Interviewer: The target is a cyclic diguanosine monophosphate-binding protein from Anaerobiospirillum: MERRKYSRISLDLPGVLESEVQRKNYIVHVRDVSLKGAFVELANFEEDPHIFSGQRYTLVIQLQATTKIVMKMTCRHVSGKSLGLECNHVDPESISHLKRLVEMNIGRSDVLNRELNVLIKAQS

The starting binder is a nanobody: QLQLVESGGGLVQAGGSLRLSCTASGSTYIMGWFRQGPGKEREFVAVIMVRTGTTYYVDSVKGRFTISRDNAKNTLYLQMNSLKSEDTAVYYCAARPSRRTLDEYWGKGTRVTVSS

Where do they meet?

Designer: Numbering each chain sequentially, without an antibody scheme, the nanobody covers the target's loop from Asp48 to Ser53, the stretch from Val78 to Leu83, and neighbors including Val21 and Gln22. All structures, and all verdicts on whether binding rises, falls or holds, are computed rather than measured. Each candidate is compared with the reference, the best design so far.

Interviewer: Does the binder swap p.Arg96Tyr make binding stronger or weaker?

Designer: Far weaker, by prediction. Binder Arg96 hydrogen-bonds to the backbone of target Pro49. With tyrosine, the candidate cannot be placed reliably, so its contacts are unknown. A rigid ring may be a poor substitute for a flexible, charged chain.

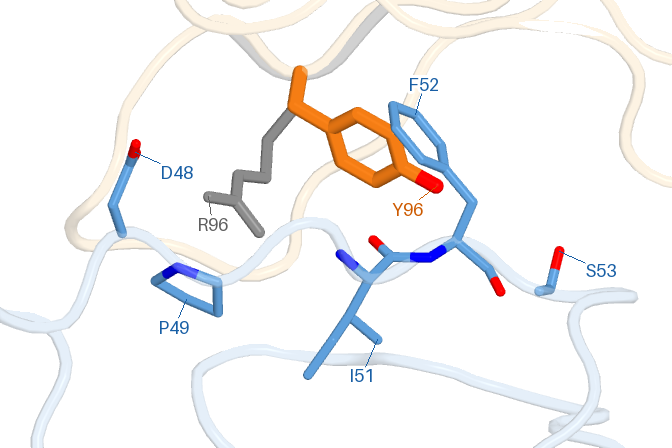
The p.Arg96Tyr candidate is laid onto the reference pose, with the old side chain gray, the new one orange, and target residues including Asp48, Pro49 and Phe52 blue. Throughout, dashed lines are the polar contacts of just the one model drawn; the discussion ignores those that don't recur across predictions.

Interviewer: Could p.Ile30Thr cost the binder some grip?

Designer: No, the predicted grip stays about the same, and the reference stands. Both side chains rest against target Phe52, so a smaller, more polar residue seems tolerated, although binder Tyr56 loses contact with target His50.

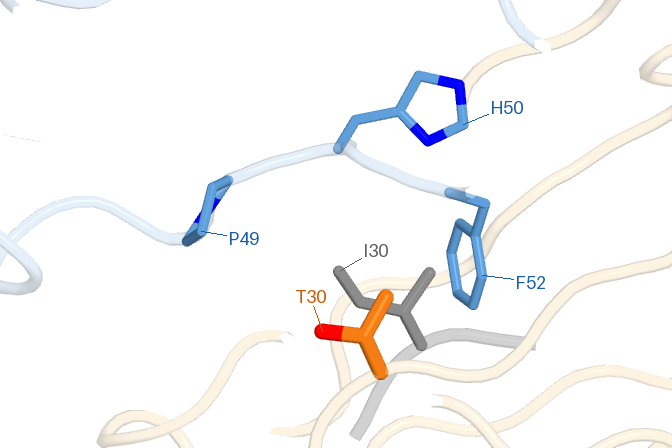
The p.Ile30Thr swap is shown with target Pro49, His50 and Phe52.

Interviewer: If built, would p.Arg96Lys beat the reference?

Designer: Most likely, yes. Lysine hydrogen-bonds to the target backbone at Ile51 instead of Pro49, and also lies against target Phe52. Its slimmer tip may fit this loop better while keeping the positive charge. This candidate becomes the reference.

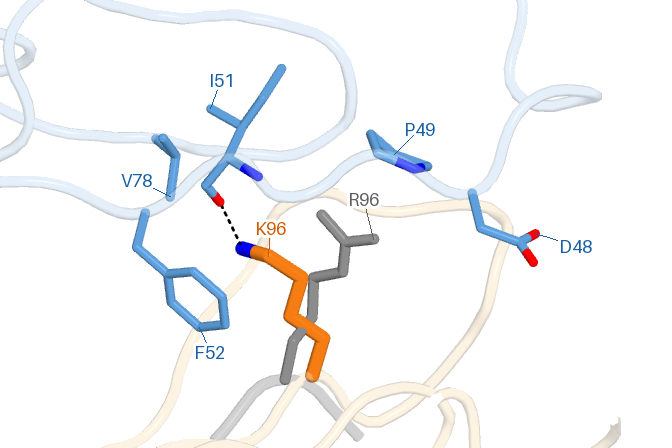
The p.Arg96Lys swap appears beside target Pro49, Ile51 and Phe52.

Interviewer: True or false: p.Lys96Val strengthens binding.

Designer: False; predicted binding gets much weaker, and no dependable bound arrangement emerges. Short, branched valine has no side-chain donor to replace lysine's bond to target Ile51, which may be part of the reason.

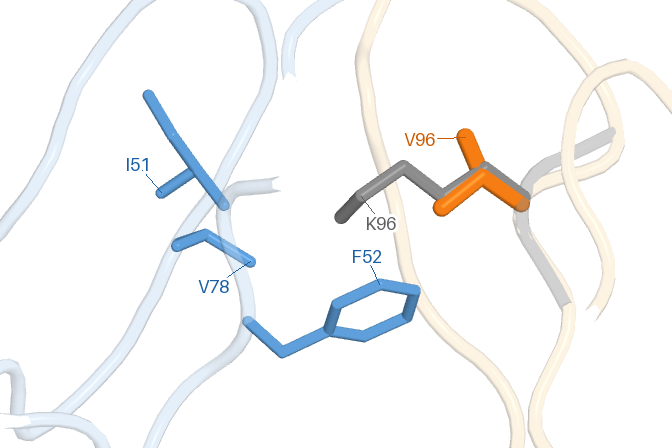
The p.Lys96Val candidate is laid onto the reference pose near target Ile51, Phe52 and Val78.

Interviewer: Does p.Leu102Ser reduce affinity?

Designer: Yes, predicted affinity falls sharply. Binder Leu102 nestles among target Leu42, Phe45, Pro49, Ile51, Val78, Gly80, Lys81 and Leu83, with a backbone-to-backbone hydrogen bond to Gly80. Serine trades all that for a hydrogen bond to the Val78 backbone, probably leaving a greasy pocket unfilled. Binder Arg100 gains contact with target Phe45, but binder Tyr56 and Lys96 lose their links to target His50 and Ile51, respectively.

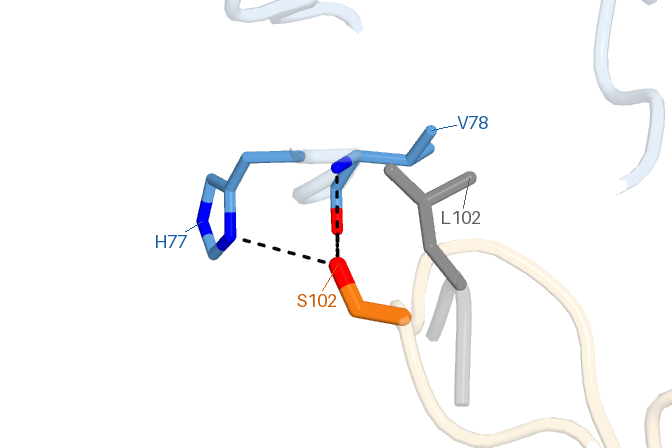
For p.Leu102Ser, the reference is laid onto the candidate's pose beside target His77 and Val78.

Interviewer: Which word fits binding with p.Tyr56Asp: stronger or weaker?

Designer: Neither; it is predicted to be about equal. Tyrosine leans on target His50, while aspartate only grazes target Gln22. That ring contact seems dispensable, though the reference keeps tyrosine.

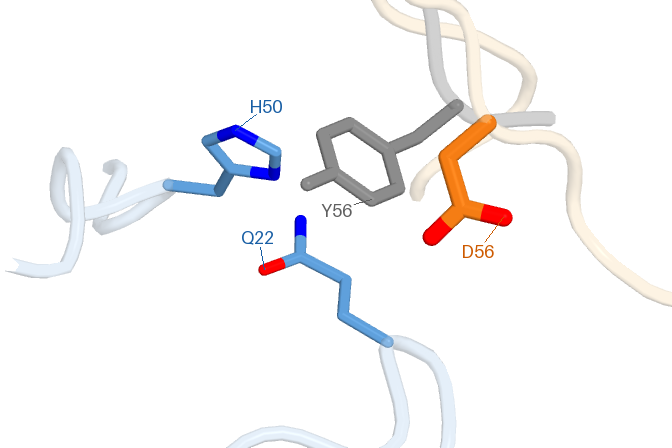
The p.Tyr56Asp swap is shown with target Gln22 and His50.

Interviewer: Could p.Glu104Arg loosen the binder's hold?

Designer: Yes, the modelled hold loosens greatly. Binder Glu104 sits against target Phe52, Ser53 and Val78, hydrogen-bonding to both the backbone and side chain of Ser53. The arginine candidate has no trustworthy placement. Replacing a hydrogen-bond acceptor with a longer, positive donor plausibly spoils that pairing.

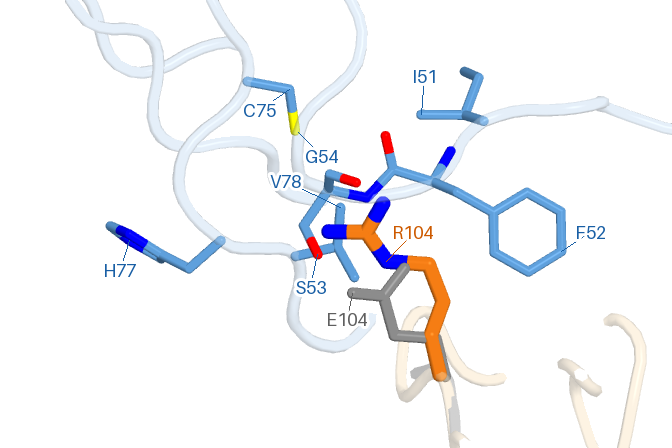
The p.Glu104Arg candidate is laid onto the reference pose near target Phe52, Ser53 and Val78.

Interviewer: Would a p.Leu102Val candidate outdo the reference?

Designer: Probably not; it is predicted to fall short. Valine keeps the backbone bond to target Gly80 and still meets Phe45, Val78 and Leu83, but no longer reaches Leu42, Pro49 or Ile51. It seems suitably hydrophobic but too short.

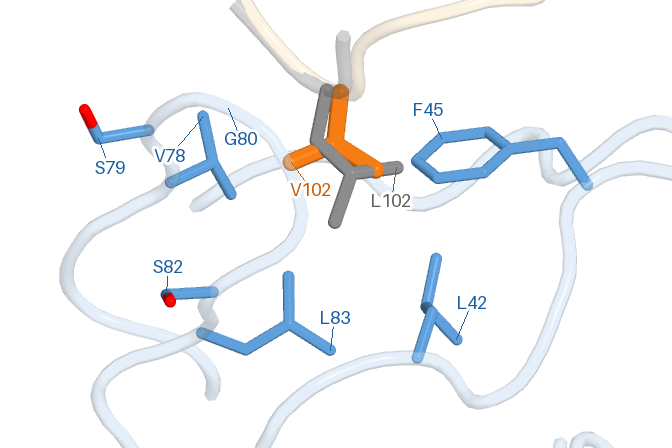
The p.Leu102Val swap appears among target Leu42, Phe45, Val78, Gly80 and Leu83.

Interviewer: True or false: p.Leu102Thr improves binding.

Designer: False; computed binding is far weaker. Leucine's pocket contacts and backbone bond give way to a light brush with target Val78, Ser79 and Gly80. Binder Glu104 also loses target Val78, and binder Lys62 approaches the like-charged target Arg23. Threonine is about valine's size, so its polarity probably adds to the cost of being short.

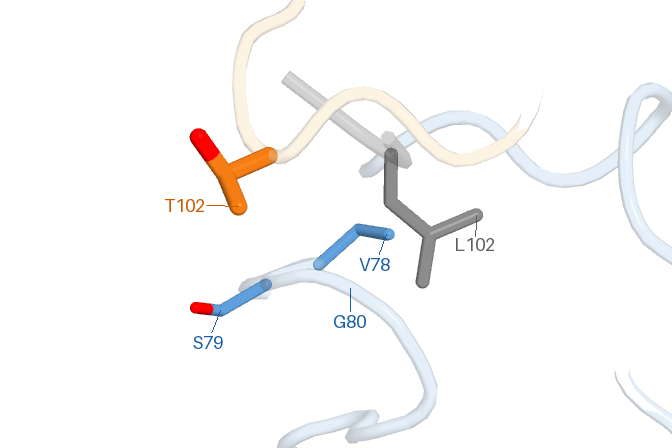
For p.Leu102Thr, the reference is laid onto the candidate's pose beside target Val78, Ser79 and Gly80.

Interviewer: Does p.Tyr56Arg lower affinity?

Designer: No, expected affinity is about level. Arginine keeps the contact with target His50, adds one with Gln22 and hydrogen-bonds to that residue's backbone. Extra contacts bring no evident gain here, so the reference stays.

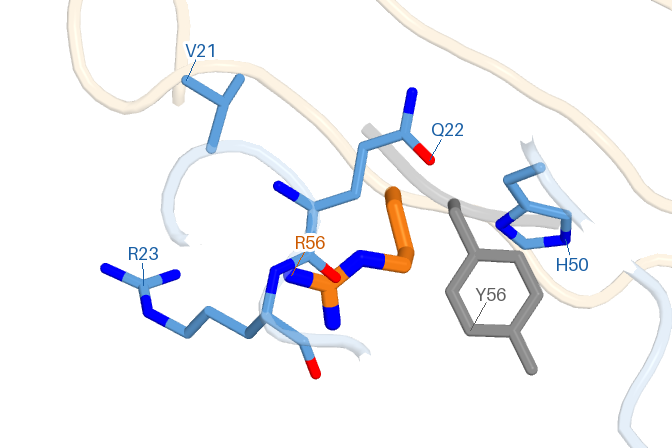
The p.Tyr56Arg swap is shown with target Val21, Gln22, Arg23 and His50.

Interviewer: Stronger or weaker with p.Asp103Thr?

Designer: Weaker, the prediction says. Binder Asp103 hydrogen-bonds to the backbone of target Gly80, whereas threonine merely skims Val78, Ser79 and Gly80. Losing that bond may contribute, as may losing the charge.

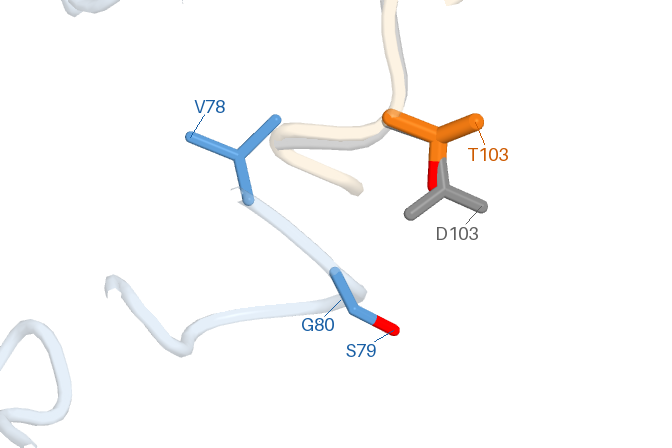
The p.Asp103Thr swap appears beside target Val78, Ser79 and Gly80.

Interviewer: Could p.Arg100Phe cost some grip?

Designer: No, the predicted grip tightens. A charged side chain becomes aromatic, yet both make only glancing contact with target Phe45, so the contacts don't explain the gain. This candidate, which also carries Lys96, becomes the reference.

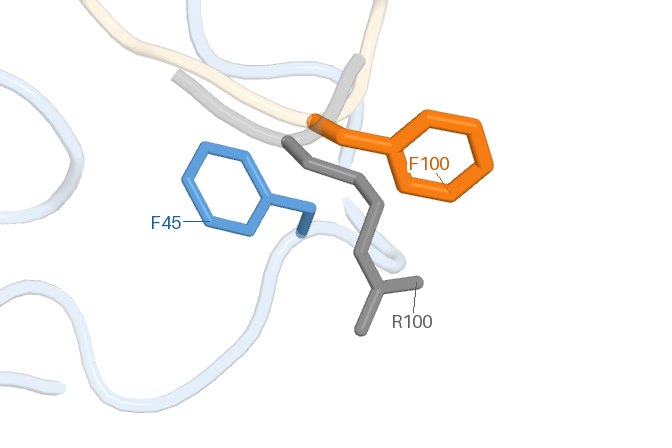
The p.Arg100Phe swap is shown with target Phe45.

Interviewer: If made, would p.Asp103Asn bind better than this reference?

Designer: Probably not; it is expected to bind less well. Asparagine has nearly aspartate's shape and keeps the hydrogen bond to target Gly80, so that bond alone seems insufficient. Both neutral replacements fall behind, suggesting that the negative charge matters, though no contact shows why.

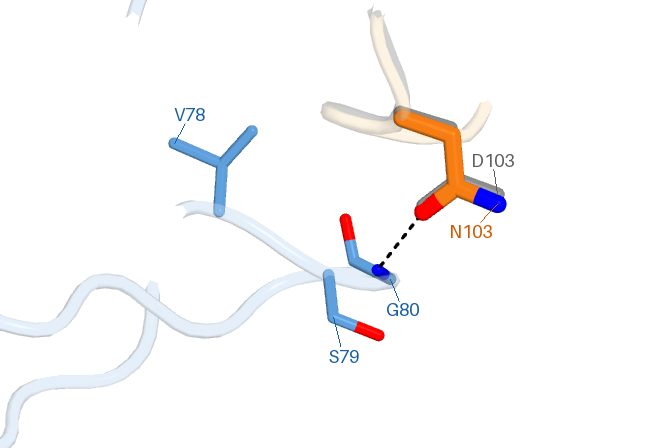
The p.Asp103Asn swap appears beside target Val78, Ser79 and Gly80.

Interviewer: True or false: p.Met49Ile strengthens binding.

Designer: True, predicted binding improves, and the swap joins the reference. Methionine touches target Asp48 and His50, while isoleucine keeps only Asp48. Elsewhere, the backbone of binder Arg42 gains a hydrogen bond to target Gln55, and binder Asp59 forms a salt bridge with target Arg23, while the bridge from binder Glu41 to target Arg76 disappears. The benefit may therefore be indirect.

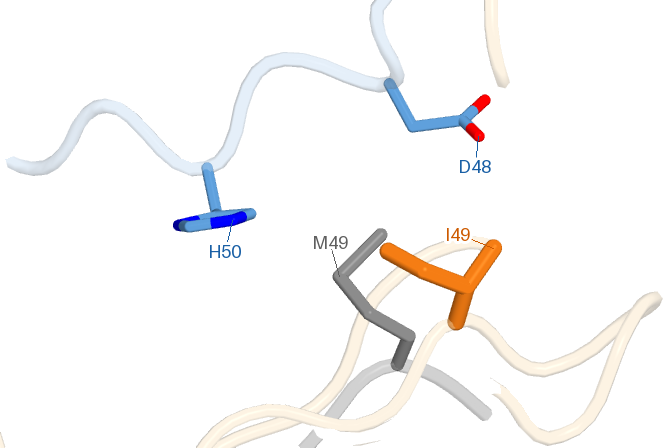
The p.Met49Ile swap is shown with target Asp48 and His50.

Interviewer: On this updated reference, does p.Glu104Arg reduce affinity?

Designer: Yes, modelled affinity drops steeply, and again the candidate cannot be positioned with confidence. Glutamate's hydrogen bonds to target Ser53 and its contacts with Phe52 and Val78 appear important in this background too.

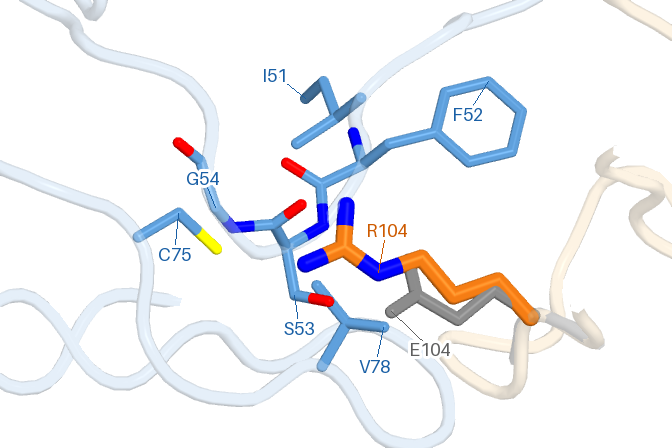
The p.Glu104Arg candidate is laid onto the reference pose near target Phe52, Ser53, Gly54 and Val78.

Interviewer: And p.Leu102Thr in this background: stronger or weaker?

Designer: Much weaker, by prediction. Threonine gives up leucine's pocket and only grazes target Val78, and the binder shifts. Binder Tyr56, Arg99 and Phe100 pick up target Gln22, Glu46 and Phe45, respectively, but binder Phe34 and Arg42 lose target Gln55, and binder Phe44 loses target Gln22. The scattered gains apparently cannot replace a filled pocket.

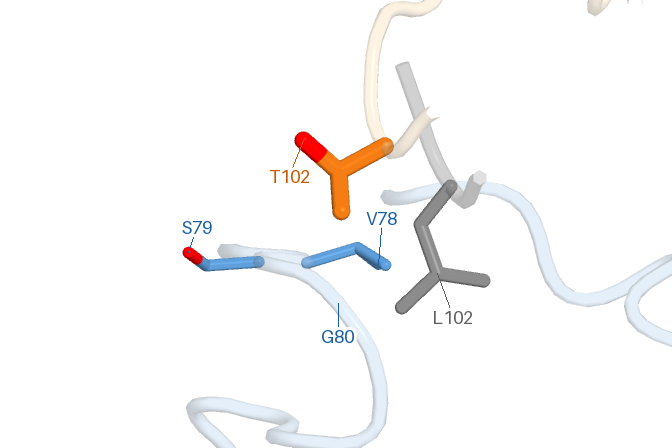
For p.Leu102Thr, the reference is laid onto the candidate's pose near target Val78, Ser79 and Gly80.

Interviewer: Could p.Tyr29Leu weaken the grip?

Designer: Yes, the computed grip loosens. Binder Tyr29 rests against target Asp48 and hydrogen-bonds to it, while leucine makes no lasting target contact. Binder Arg51 gains a salt bridge with Asp48, but that seemingly fails to make up for tyrosine's ring and hydroxyl.

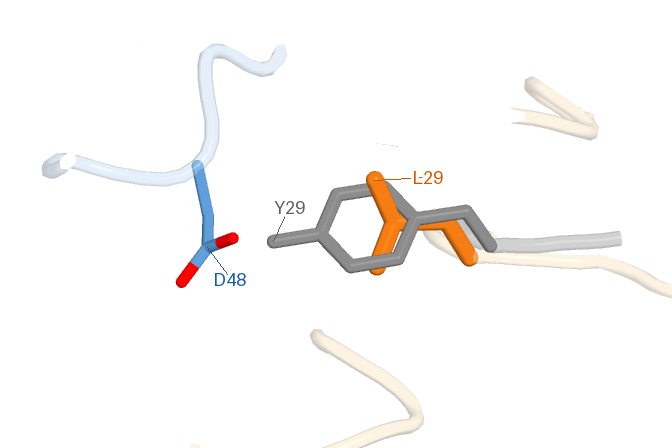
The p.Tyr29Leu swap is shown with target Asp48.

Interviewer: Which design comes out best overall?

Designer: The one carrying p.Met49Ile, p.Arg96Lys and p.Arg100Phe. It is predicted to bind far better than the start, with a confidently modelled interface. Its sequence is: QLQLVESGGGLVQAGGSLRLSCTASGSTYIMGWFRQGPGKEREFVAVIIVRTGTTYYVDSVKGRFTISRDNAKNTLYLQMNSLKSEDTAVYYCAAKPSRFTLDEYWGKGTRVTVSS

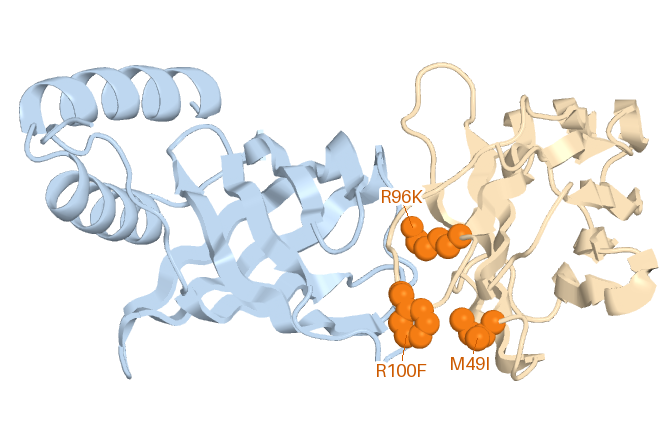
The whole complex shows the target in pale blue and the binder in pale orange, with side chains that differ from the start as orange spheres.

Interviewer: What does this target want from a binder?

Designer: The predictions favor an interface built on binder positions 96, 102 and 104. At 96, they favor a long, flexible, positive side chain that reaches the target's loop backbone, lysine ahead of arginine. At 102, they favor leucine, long enough to fill the hydrophobic pocket, and at 104, glutamate paired with target Ser53. Binder Asp103 and Tyr29 add support at target Gly80 and Asp48.

Binder Ile49 and Phe100 are also preferred, for less clear reasons, while positions 30 and 56 tolerate the swaps tried. The predictions argue against tyrosine or valine at 96, short or polar side chains at 102, arginine at 104, neutral replacements at 103 and leucine at 29.